The target is UPF0102 protein BN687_00235, a bacterial protein. The site addressed here combines an exposed strand with a neighbouring helix and several loops.

Target sequence: MKNTTGQGNTDKRPEQNGRNSQPVQRNANKRMIGTCAEERAAVFLQARGMQILARNYRCRQGEIDLIARDGRYLVFVEVKYRSSACCADPLSAVNRAKQRKICRVADYFRFTQKVPDDVPVRYDVIGILGEKTAWIPDAFPHQPGT

The starting design, a 93-residue minibinder: SPPVRDLRVVEVRRFDANGNPIPIEPRDVRAEIRGDDIYISIRGDPREYIIPVGQETFIVIYFPEDNPGQWILTRFDVDLDGDSISITIYDLN

Backbone model:
Amino acid sequence: MKNTTGQGNTDKRPEQNGRNSQPVQRNANKRMIGTCAEERAAVFLQARGMQILARNYRCRQGEIDLIARDGRYLVFVEVKYRSSACCADPLSAVNRAKQRKICRVADYFRFTQKVPDDVPVRYDVIGILGEKTAWIPDAFPHQPGT
Amino acid sequence: SPPVRDLRVVEVRRFDANGNPIPIEPRDVRAEIRGDDIYISIRGDPREYIIPVGQETFIVIYFPEDNPGQWILTRFDVDLDGDSISITIYDLN
Repeated sequence: MKNTTGQGNTDKRPEQNGRNSQPVQRNANKRMIGTCAEERAAVFLQARGMQILARNYRCRQGEIDLIARDGRYLVFVEVKYRSSACCADPLSAVNRAKQRKICRVADYFRFTQKVPDDVPVRYDVIGILGEKTAWIPDAFPHQPGT
Repeated sequence: SPPVRDLRVVEVRRFDANGNPIPIEPRDVRAEIRGDDIYISIRGDPREYIIPVGQETFIVIYFPEDNPGQWILTRFDVDLDGDSISITIYDLN
């Protein structure tokens, strides 16, 4: 007995006039696509026992896609989304300038959240290619002096 | 010094680690924006909680002095609308 075609009025969401007429629809679609990739990365890390502490963390220094806990480690995660198989190694897509920016944001986070100096930190990269996920733990070292 | 903007706390709720409500009212909470962050103080709590502006959900970490490997986690769900803020707090452990 199938109930998938129930015709109750409660199955339909109320329609709003002017669907897709909102002025920021194009920007919302791009943000939703980026959020889906970051959500997939978050689920992937959670399945491995990590706790997600923040998503899309921003400050004047830049942004970090995910911040997580892995045991004693505070982990800063860059997520690289690719829609085609032309992608190179996900780590190669995080150049030195991007690595330095991530480290500056991580320093701001550690300062504002009063993270003790003896808490080890790690920088991970997650590449998402279609339905595949590549995880590079400890992908690059902290880069001081920047 | 960074610009400071006072926020009006219009609603606050708090839950302990078992999901039981902890009594709290808007008058128990002060919130203000300093630079890129929301600073939240709660009556009777000596800690100052710092939440980045624009985060709907954020976990604040406290590192106890007497057990440096233990992390005390507090989740803040915030809804900032103009100068008004609604806050839900979950003690996670």

The site includes the target's strand residues Q51 to R55 and Y57, helix residues Y108, F109 and Q113, and a patch formed by R69, Y73, L74, V115, P116 and V119. All structures and binding effects described here are computed estimates that experiments would have to confirm. Each round edits the best design so far, called the parent, and is judged against it. Edits always refer to binder residues.

## Round 1: D37T

With D37T, predicted affinity falls. In the parent, D37 on the binder's third strand forms a hydrogen bond with target Y108, whereas threonine only grazes that tyrosine. Aspartate's carboxylate probably offers an acceptor at a reach and angle that threonine's hydroxyl cannot match. The starting design remains the parent.

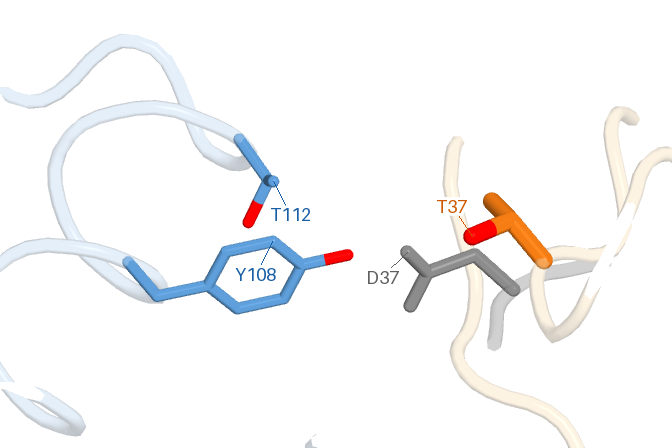
D37T beside target Y108 and T112, with the old side chain in gray, the new one in orange and target residues in blue. Here and below, any dashes link polar atoms that lie close in one sampled model; a bond that most other predictions lack is treated as absent in the text.

## Round 2: I50Y/F63Q

I50Y/F63Q is predicted to destabilize the complex severely. Binder I50, on the fourth strand, makes a backbone hydrogen bond to target Q113, while the loop residue F63 rests on target V115, P116 and V119. The variant cannot be placed reliably on the target. Polar glutamine seems a poor match for that nonpolar patch, but this round cannot separate the two edits.

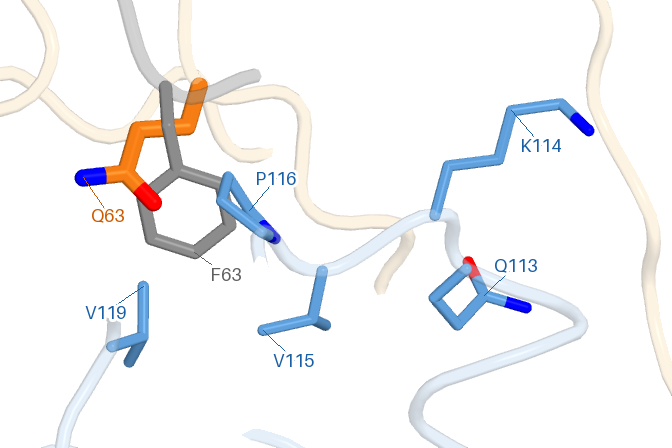
F63Q with target Q113, K114, V115, P116 and V119.

## Round 3: I59M/W71F

The I59M/W71F variant is far less likely to bind, by the model. On the binder's fifth strand, I59 pairs backbone to backbone with target L53 and also packs against it. Binder W71 reaches from a loop to target R69, Y73, L74 and V119.

No dependable binding mode emerges for the variant. Methionine gives up the branching that suits a strand, and phenylalanine offers less surface than tryptophan, so either edit could be responsible.

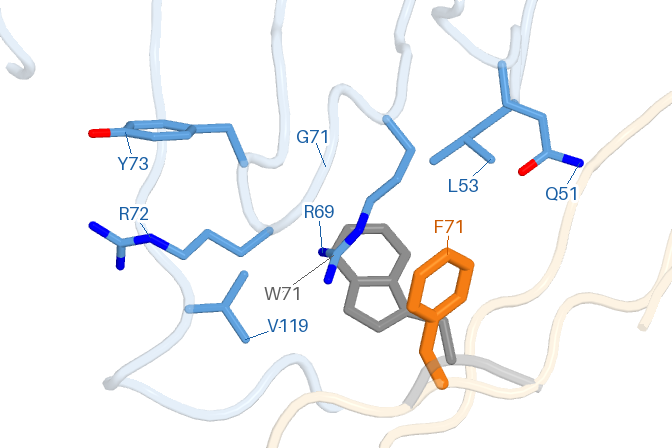
W71F among target Q51, L53, R69, G71, R72, Y73 and V119.

## Round 4: I50Y

On its own, I50Y makes predicted affinity fall sharply. The backbone hydrogen bond to target Q113 survives, so the contacts do not explain the loss, although the large ring may be hard to accommodate. This edit could account for round 2 by itself, which leaves the effect of F63Q unknown.

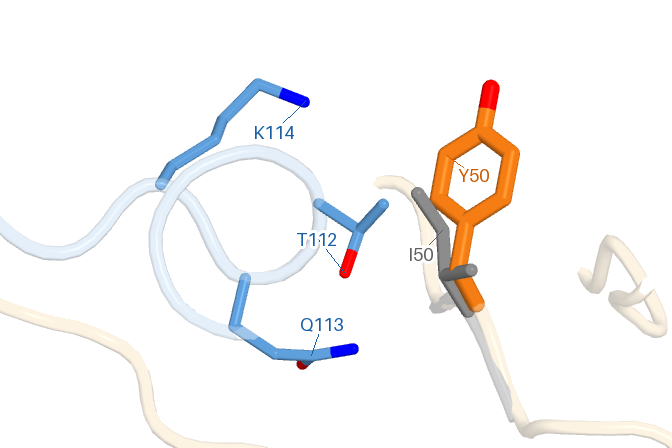
I50Y near target T112, Q113 and K114.

## Round 5: W71L

The modelled interface deteriorates badly with W71L. The parent's tryptophan lies against target R69, Y73, L74 and V119, but with leucine the binder's placement becomes uncertain. Since leucine is also hydrophobic, the likely lesson is that this patch needs the broad, flat indole ring to span it.

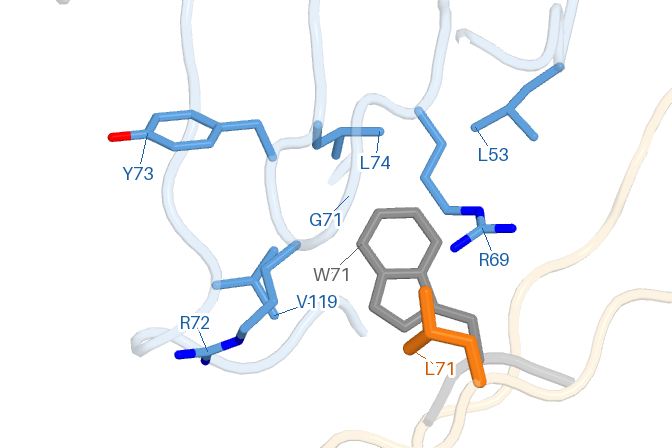
W71L with target residues including R69, Y73, L74 and V119.

## Round 6: F58A

F58A brings a large fall in predicted affinity. From the binder's fifth strand, F58 contacts target A54 and Y57 on the strand side of the site and F109 and Q113 on the helix. The alanine variant has no convincing bound arrangement. A methyl group presumably leaves empty the space through which the ring links these surfaces.

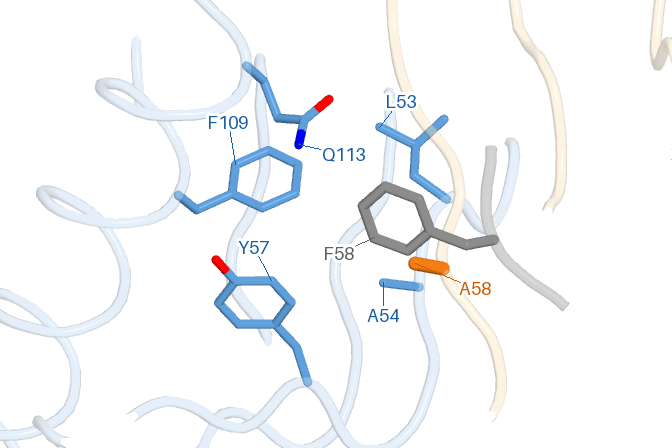
F58A facing target L53, A54, Y57, F109 and Q113.

## Round 7: F58D

F58D is predicted to destabilize the complex greatly. The ring that met target A54, Y57, F109 and Q113 is gone, and the model again cannot position the binder with confidence. Besides being smaller, aspartate would probably have to shed water from its charge in a largely nonpolar setting.

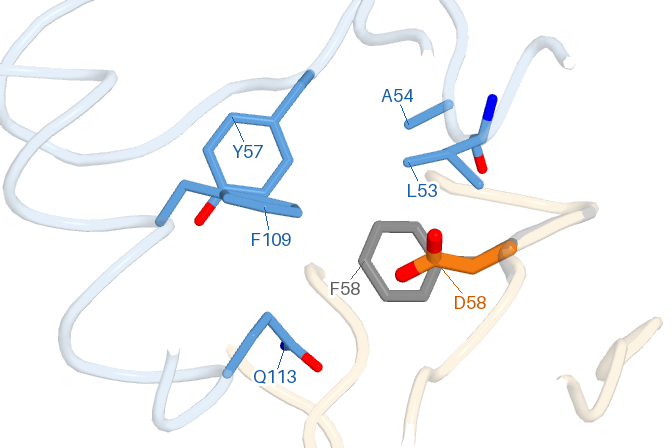
F58D laid onto the parent's pose, with target L53, A54, Y57, F109 and Q113.

## Round 8: F63G/D66R

With F63G/D66R, the modelled interface deteriorates markedly. Both edits lie in binder loop positions. Glycine keeps none of F63's contacts with target V115, P116 and V119, while R66 forms a salt bridge with target D118 where D66 had no lasting contact.

The binder also shifts. Its D37, P64 and P68 gain packing against target Y108, P116 and R69, respectively, and its W71 loses target Y73. The new contacts apparently fail to repay the lost aromatic packing, though neither edit is tested alone here.

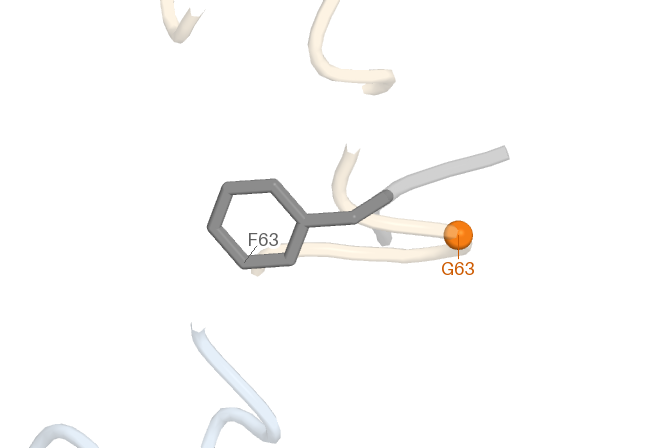
F63G, with the parent laid onto the new pose and no target residue near enough to draw.

## Round 9: I50V/T88V

Predicted affinity rises with I50V/T88V. Binder V50 retains the backbone hydrogen bond to target Q113, and position 88, on the seventh strand, has no persistent target contact before or after. The contacts therefore leave the gain unexplained. Valine favors strands and might fit better at 50 or steady the fold at 88, but neither edit can take sole credit. Both are carried forward in the new parent.

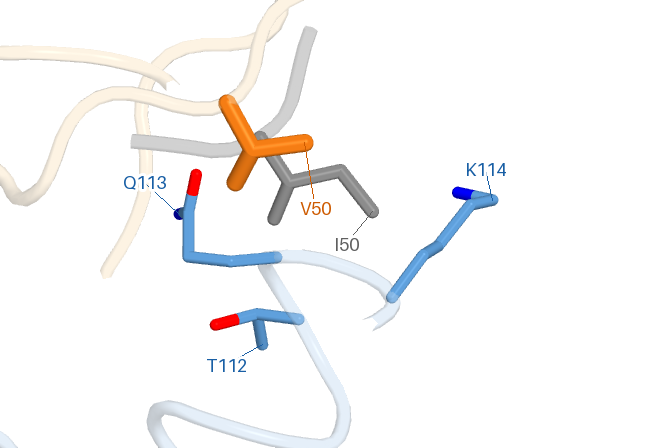
I50V next to target T112, Q113 and K114.

## Round 10: E56R/I59R

E56R/I59R leaves the binder much less likely to bind, by the model. Binder E56 is a loop residue with no stable target contact, whereas I59 provides the strand pairing and packing with target L53. The variant's position is too uncertain to interpret. A long, charged side chain plausibly suits that leucine poorly, although the charge reversal at 56 may also contribute.

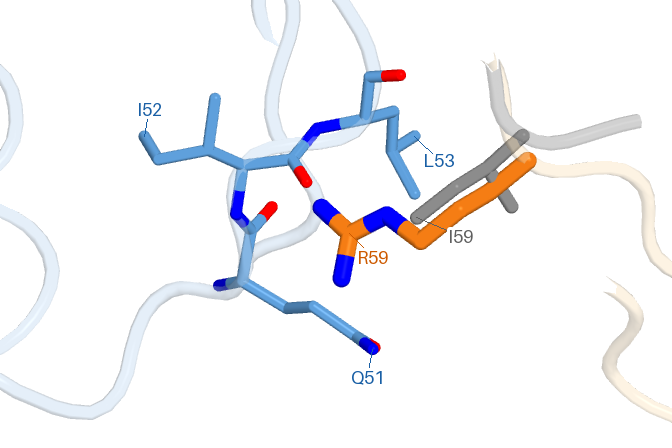
I59R laid onto the parent's pose, beside target Q51, I52 and L53.

## Round 11: V50T/F58N

For V50T/F58N, predicted affinity falls steeply. In the parent, V50 bonds through its backbone to target Q113, and F58 sits among target A54, Y57, F109 and Q113. No reliable complex is obtained once both become polar. Losing the ring is a likely cause, given rounds 6 and 7, but threonine's share cannot be read from this pair.

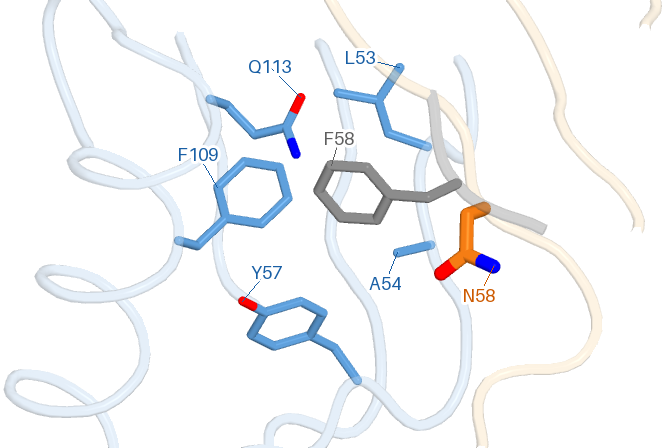
F58N with target L53, A54, Y57, F109 and Q113.

## Round 12: G35Y/L92F

The pair G35Y/L92F is predicted to destabilize the complex substantially. In one binder loop, Y35 leans on target R60, which glycine only brushed. Near the binder's C terminus, F92 loses the faint contact that leucine had with target Q51. These small changes do not account for so large a loss. One possibility is that the loop needs backbone angles that glycine adopts more easily than other residues.

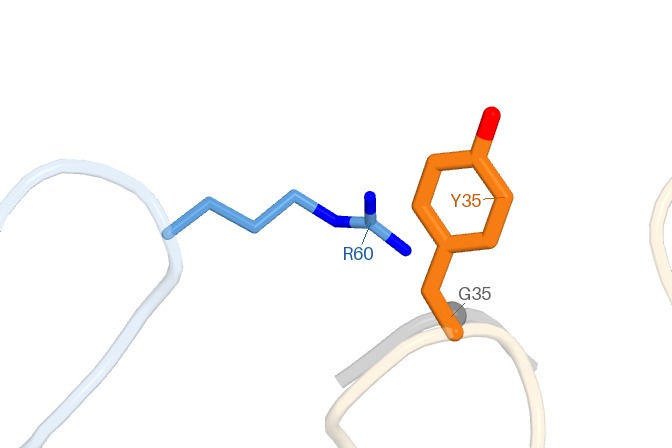
G35Y beside target R60.

## Round 13: P52A

P52A leaves predicted affinity essentially unchanged. Alanine on the binder's fourth strand packs against target Y57, as proline did. A small nonpolar side chain thus seems sufficient, without proline's constraint on the backbone. With no clear gain, the parent keeps P52.

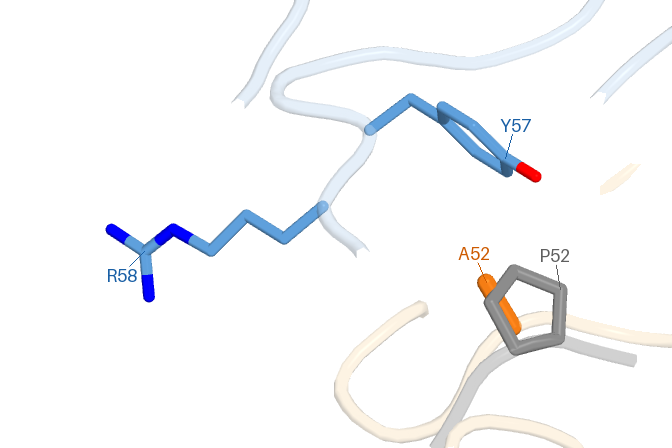
P52A near target Y57 and R58.

## Round 14: V60M

V60M makes the modelled interface deteriorate greatly. Valine, on the binder's fifth strand, scarcely reaches target Q113, and methionine packs against it. However, the binder shifts, and its D36 loses a hydrogen bond to the backbone of target R60. The longer side chain may gain its contact by pushing the rest of the interface out of alignment.

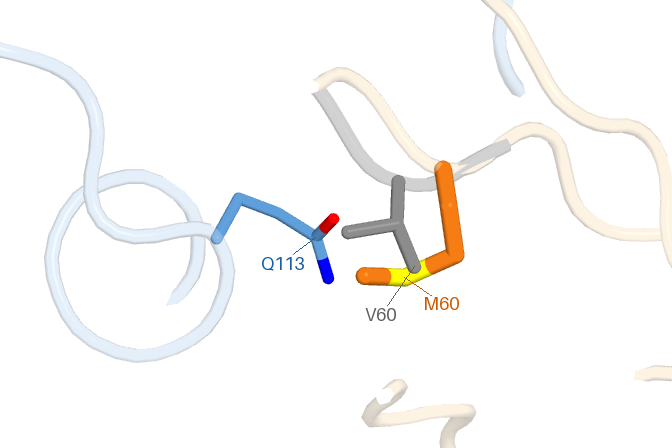
V60M next to target Q113.

## Round 15: V50T

With V50T alone, the design is less likely to bind, by the model. The backbone hydrogen bond to target Q113 remains, but the one from binder D36 to the backbone of target R60 disappears. Threonine is shaped much like valine, with a hydroxyl replacing a methyl. Taken with I50Y, this suggests that position 50 prefers a side chain that is both compact and nonpolar. The loss is smaller than in round 11, consistent with an added cost from F58N there.

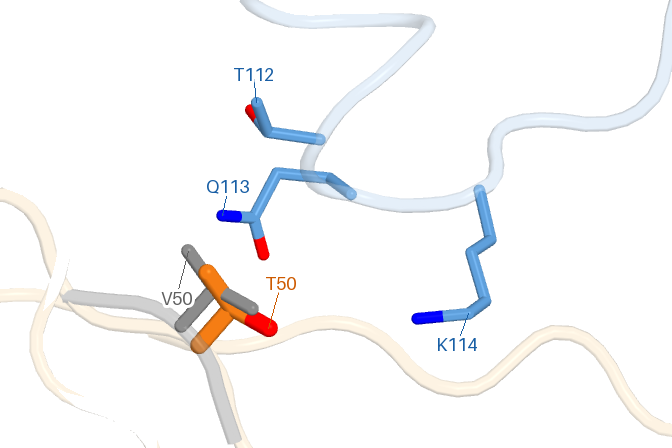
V50T with target T112, Q113 and K114.

## Round 16: I61P

I61P makes predicted affinity rise sharply. Isoleucine, on the binder's fifth strand, has only glancing contact with target L53, F109 and Q113, whereas proline sits against F109 and Q113 on the target helix. Proline often disrupts strands because it lacks a backbone NH. Here its compact ring appears to fit the helix surface, and it may also hold the chain in a shape suited to binding. I61P joins I50V/T88V in the parent.

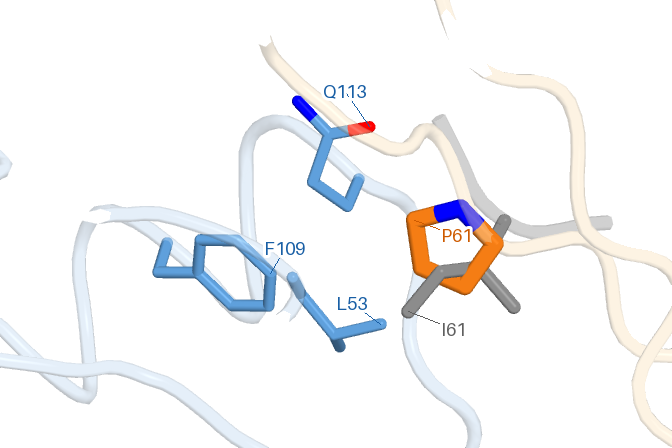
I61P facing target L53, F109 and Q113.

## Round 17: F58W/L73F

F58W/L73F is predicted to destabilize the complex strongly. Binder W58 keeps phenylalanine's partners, target A54, Y57, F109 and Q113. On the binder's sixth strand, F73 contacts target Q51 as well as the L53 that leucine touched.

Elsewhere, binder I59 loses both its backbone pairing and its packing with target L53, and binder F63 loses target V119. The extra bulk of one or both edits probably wedges the paired strands apart.

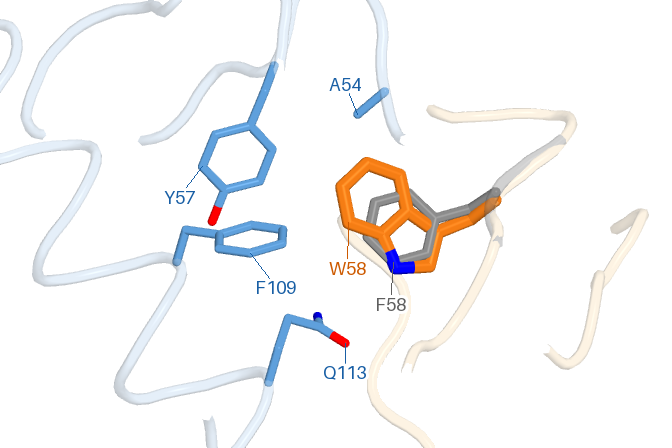
F58W with target A54, Y57, F109 and Q113, the parent laid onto the new pose.

## Round 18: F63A/L73V

Under F63A/L73V, the modelled interface deteriorates severely. Binder A63 retains target P116 but no longer reaches V115 or V119. Binder V73 trades packing against target L53 for marginal contact with Q51 and R69, and binder W71 loses target Y73. Both edits remove nonpolar surface, probably loosening this end of the interface, though their separate costs are unknown.

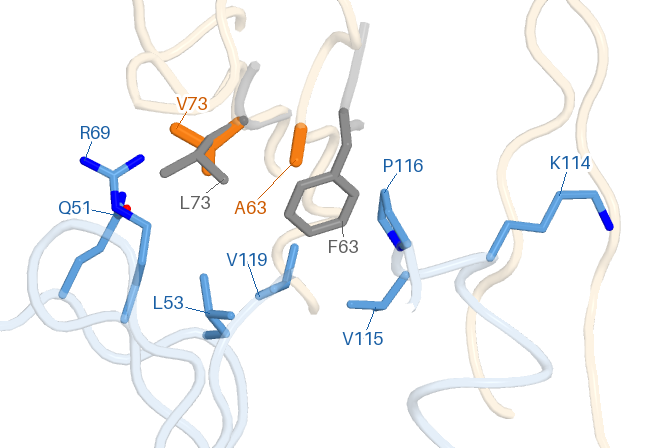
F63A/L73V with target Q51, L53, R69, K114, V115, P116 and V119.

## Round 19: F63G

F63G by itself causes a steep fall in predicted affinity. Where the ring covered target V115, P116 and V119, glycine just skims P116. Binder W71 also loses target Y73, as in rounds 8 and 18. This suggests that F63 both covers its own patch and helps keep W71 seated, so the parent retains it.

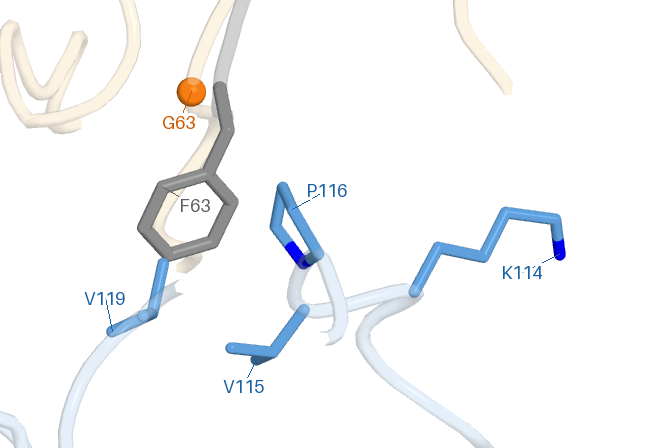
F63G near target K114, V115, P116 and V119.

## What this target wants from a binder

The best design overall is the parent from round 16. It carries I50V/I61P/T88V, and its predicted affinity is far above that of the start, with a confidently modelled interface.

Its sequence: SPPVRDLRVVEVRRFDANGNPIPIEPRDVRAEIRGDDIYISIRGDPREYVIPVGQETFIVPYFPEDNPGQWILTRFDVDLDGDSISIVIYDLN

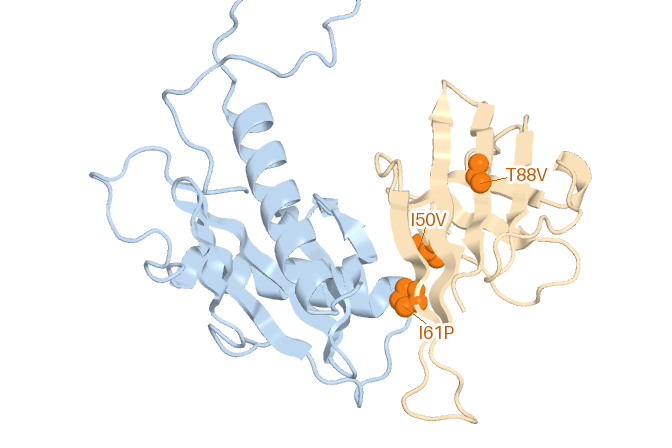
The whole final complex, with the target in pale blue, the binder in pale orange and side chains that differ from the start as orange spheres.

The predictions favor a binder strand paired with target L53 through I59, supported by three aromatic side chains. Binder F58 links target A54 and Y57 to F109 and Q113. Binder F63 covers target V115, P116 and V119, and binder W71 spans target R69, Y73, L74 and V119. At each of these aromatic positions, a single edit to a smaller residue carries a large predicted cost.

Around them, the model prefers compact nonpolar residues: proline at binder position 61 against the target helix, and valine or isoleucine at 50, with valine tested only alongside V88. Proline or alanine serves at 52, and the best design keeps leucine at 73 against target L53. Among its polar contacts, aspartate is favored over threonine at 37 for bonding to target Y108. Binder D36 forms a salt bridge with target R60, and binder Q55 bonds to the backbone of target R55 and N56, although neither position is varied.

The predictions argue against shrinking the aromatic residues, placing a charge at 58, making 50 polar, or adding bulk at 50 or 60. They also disfavor enlarging 58 and 73 together. An extra local contact is expected to help little if it shifts the binder or breaks the strand pairing.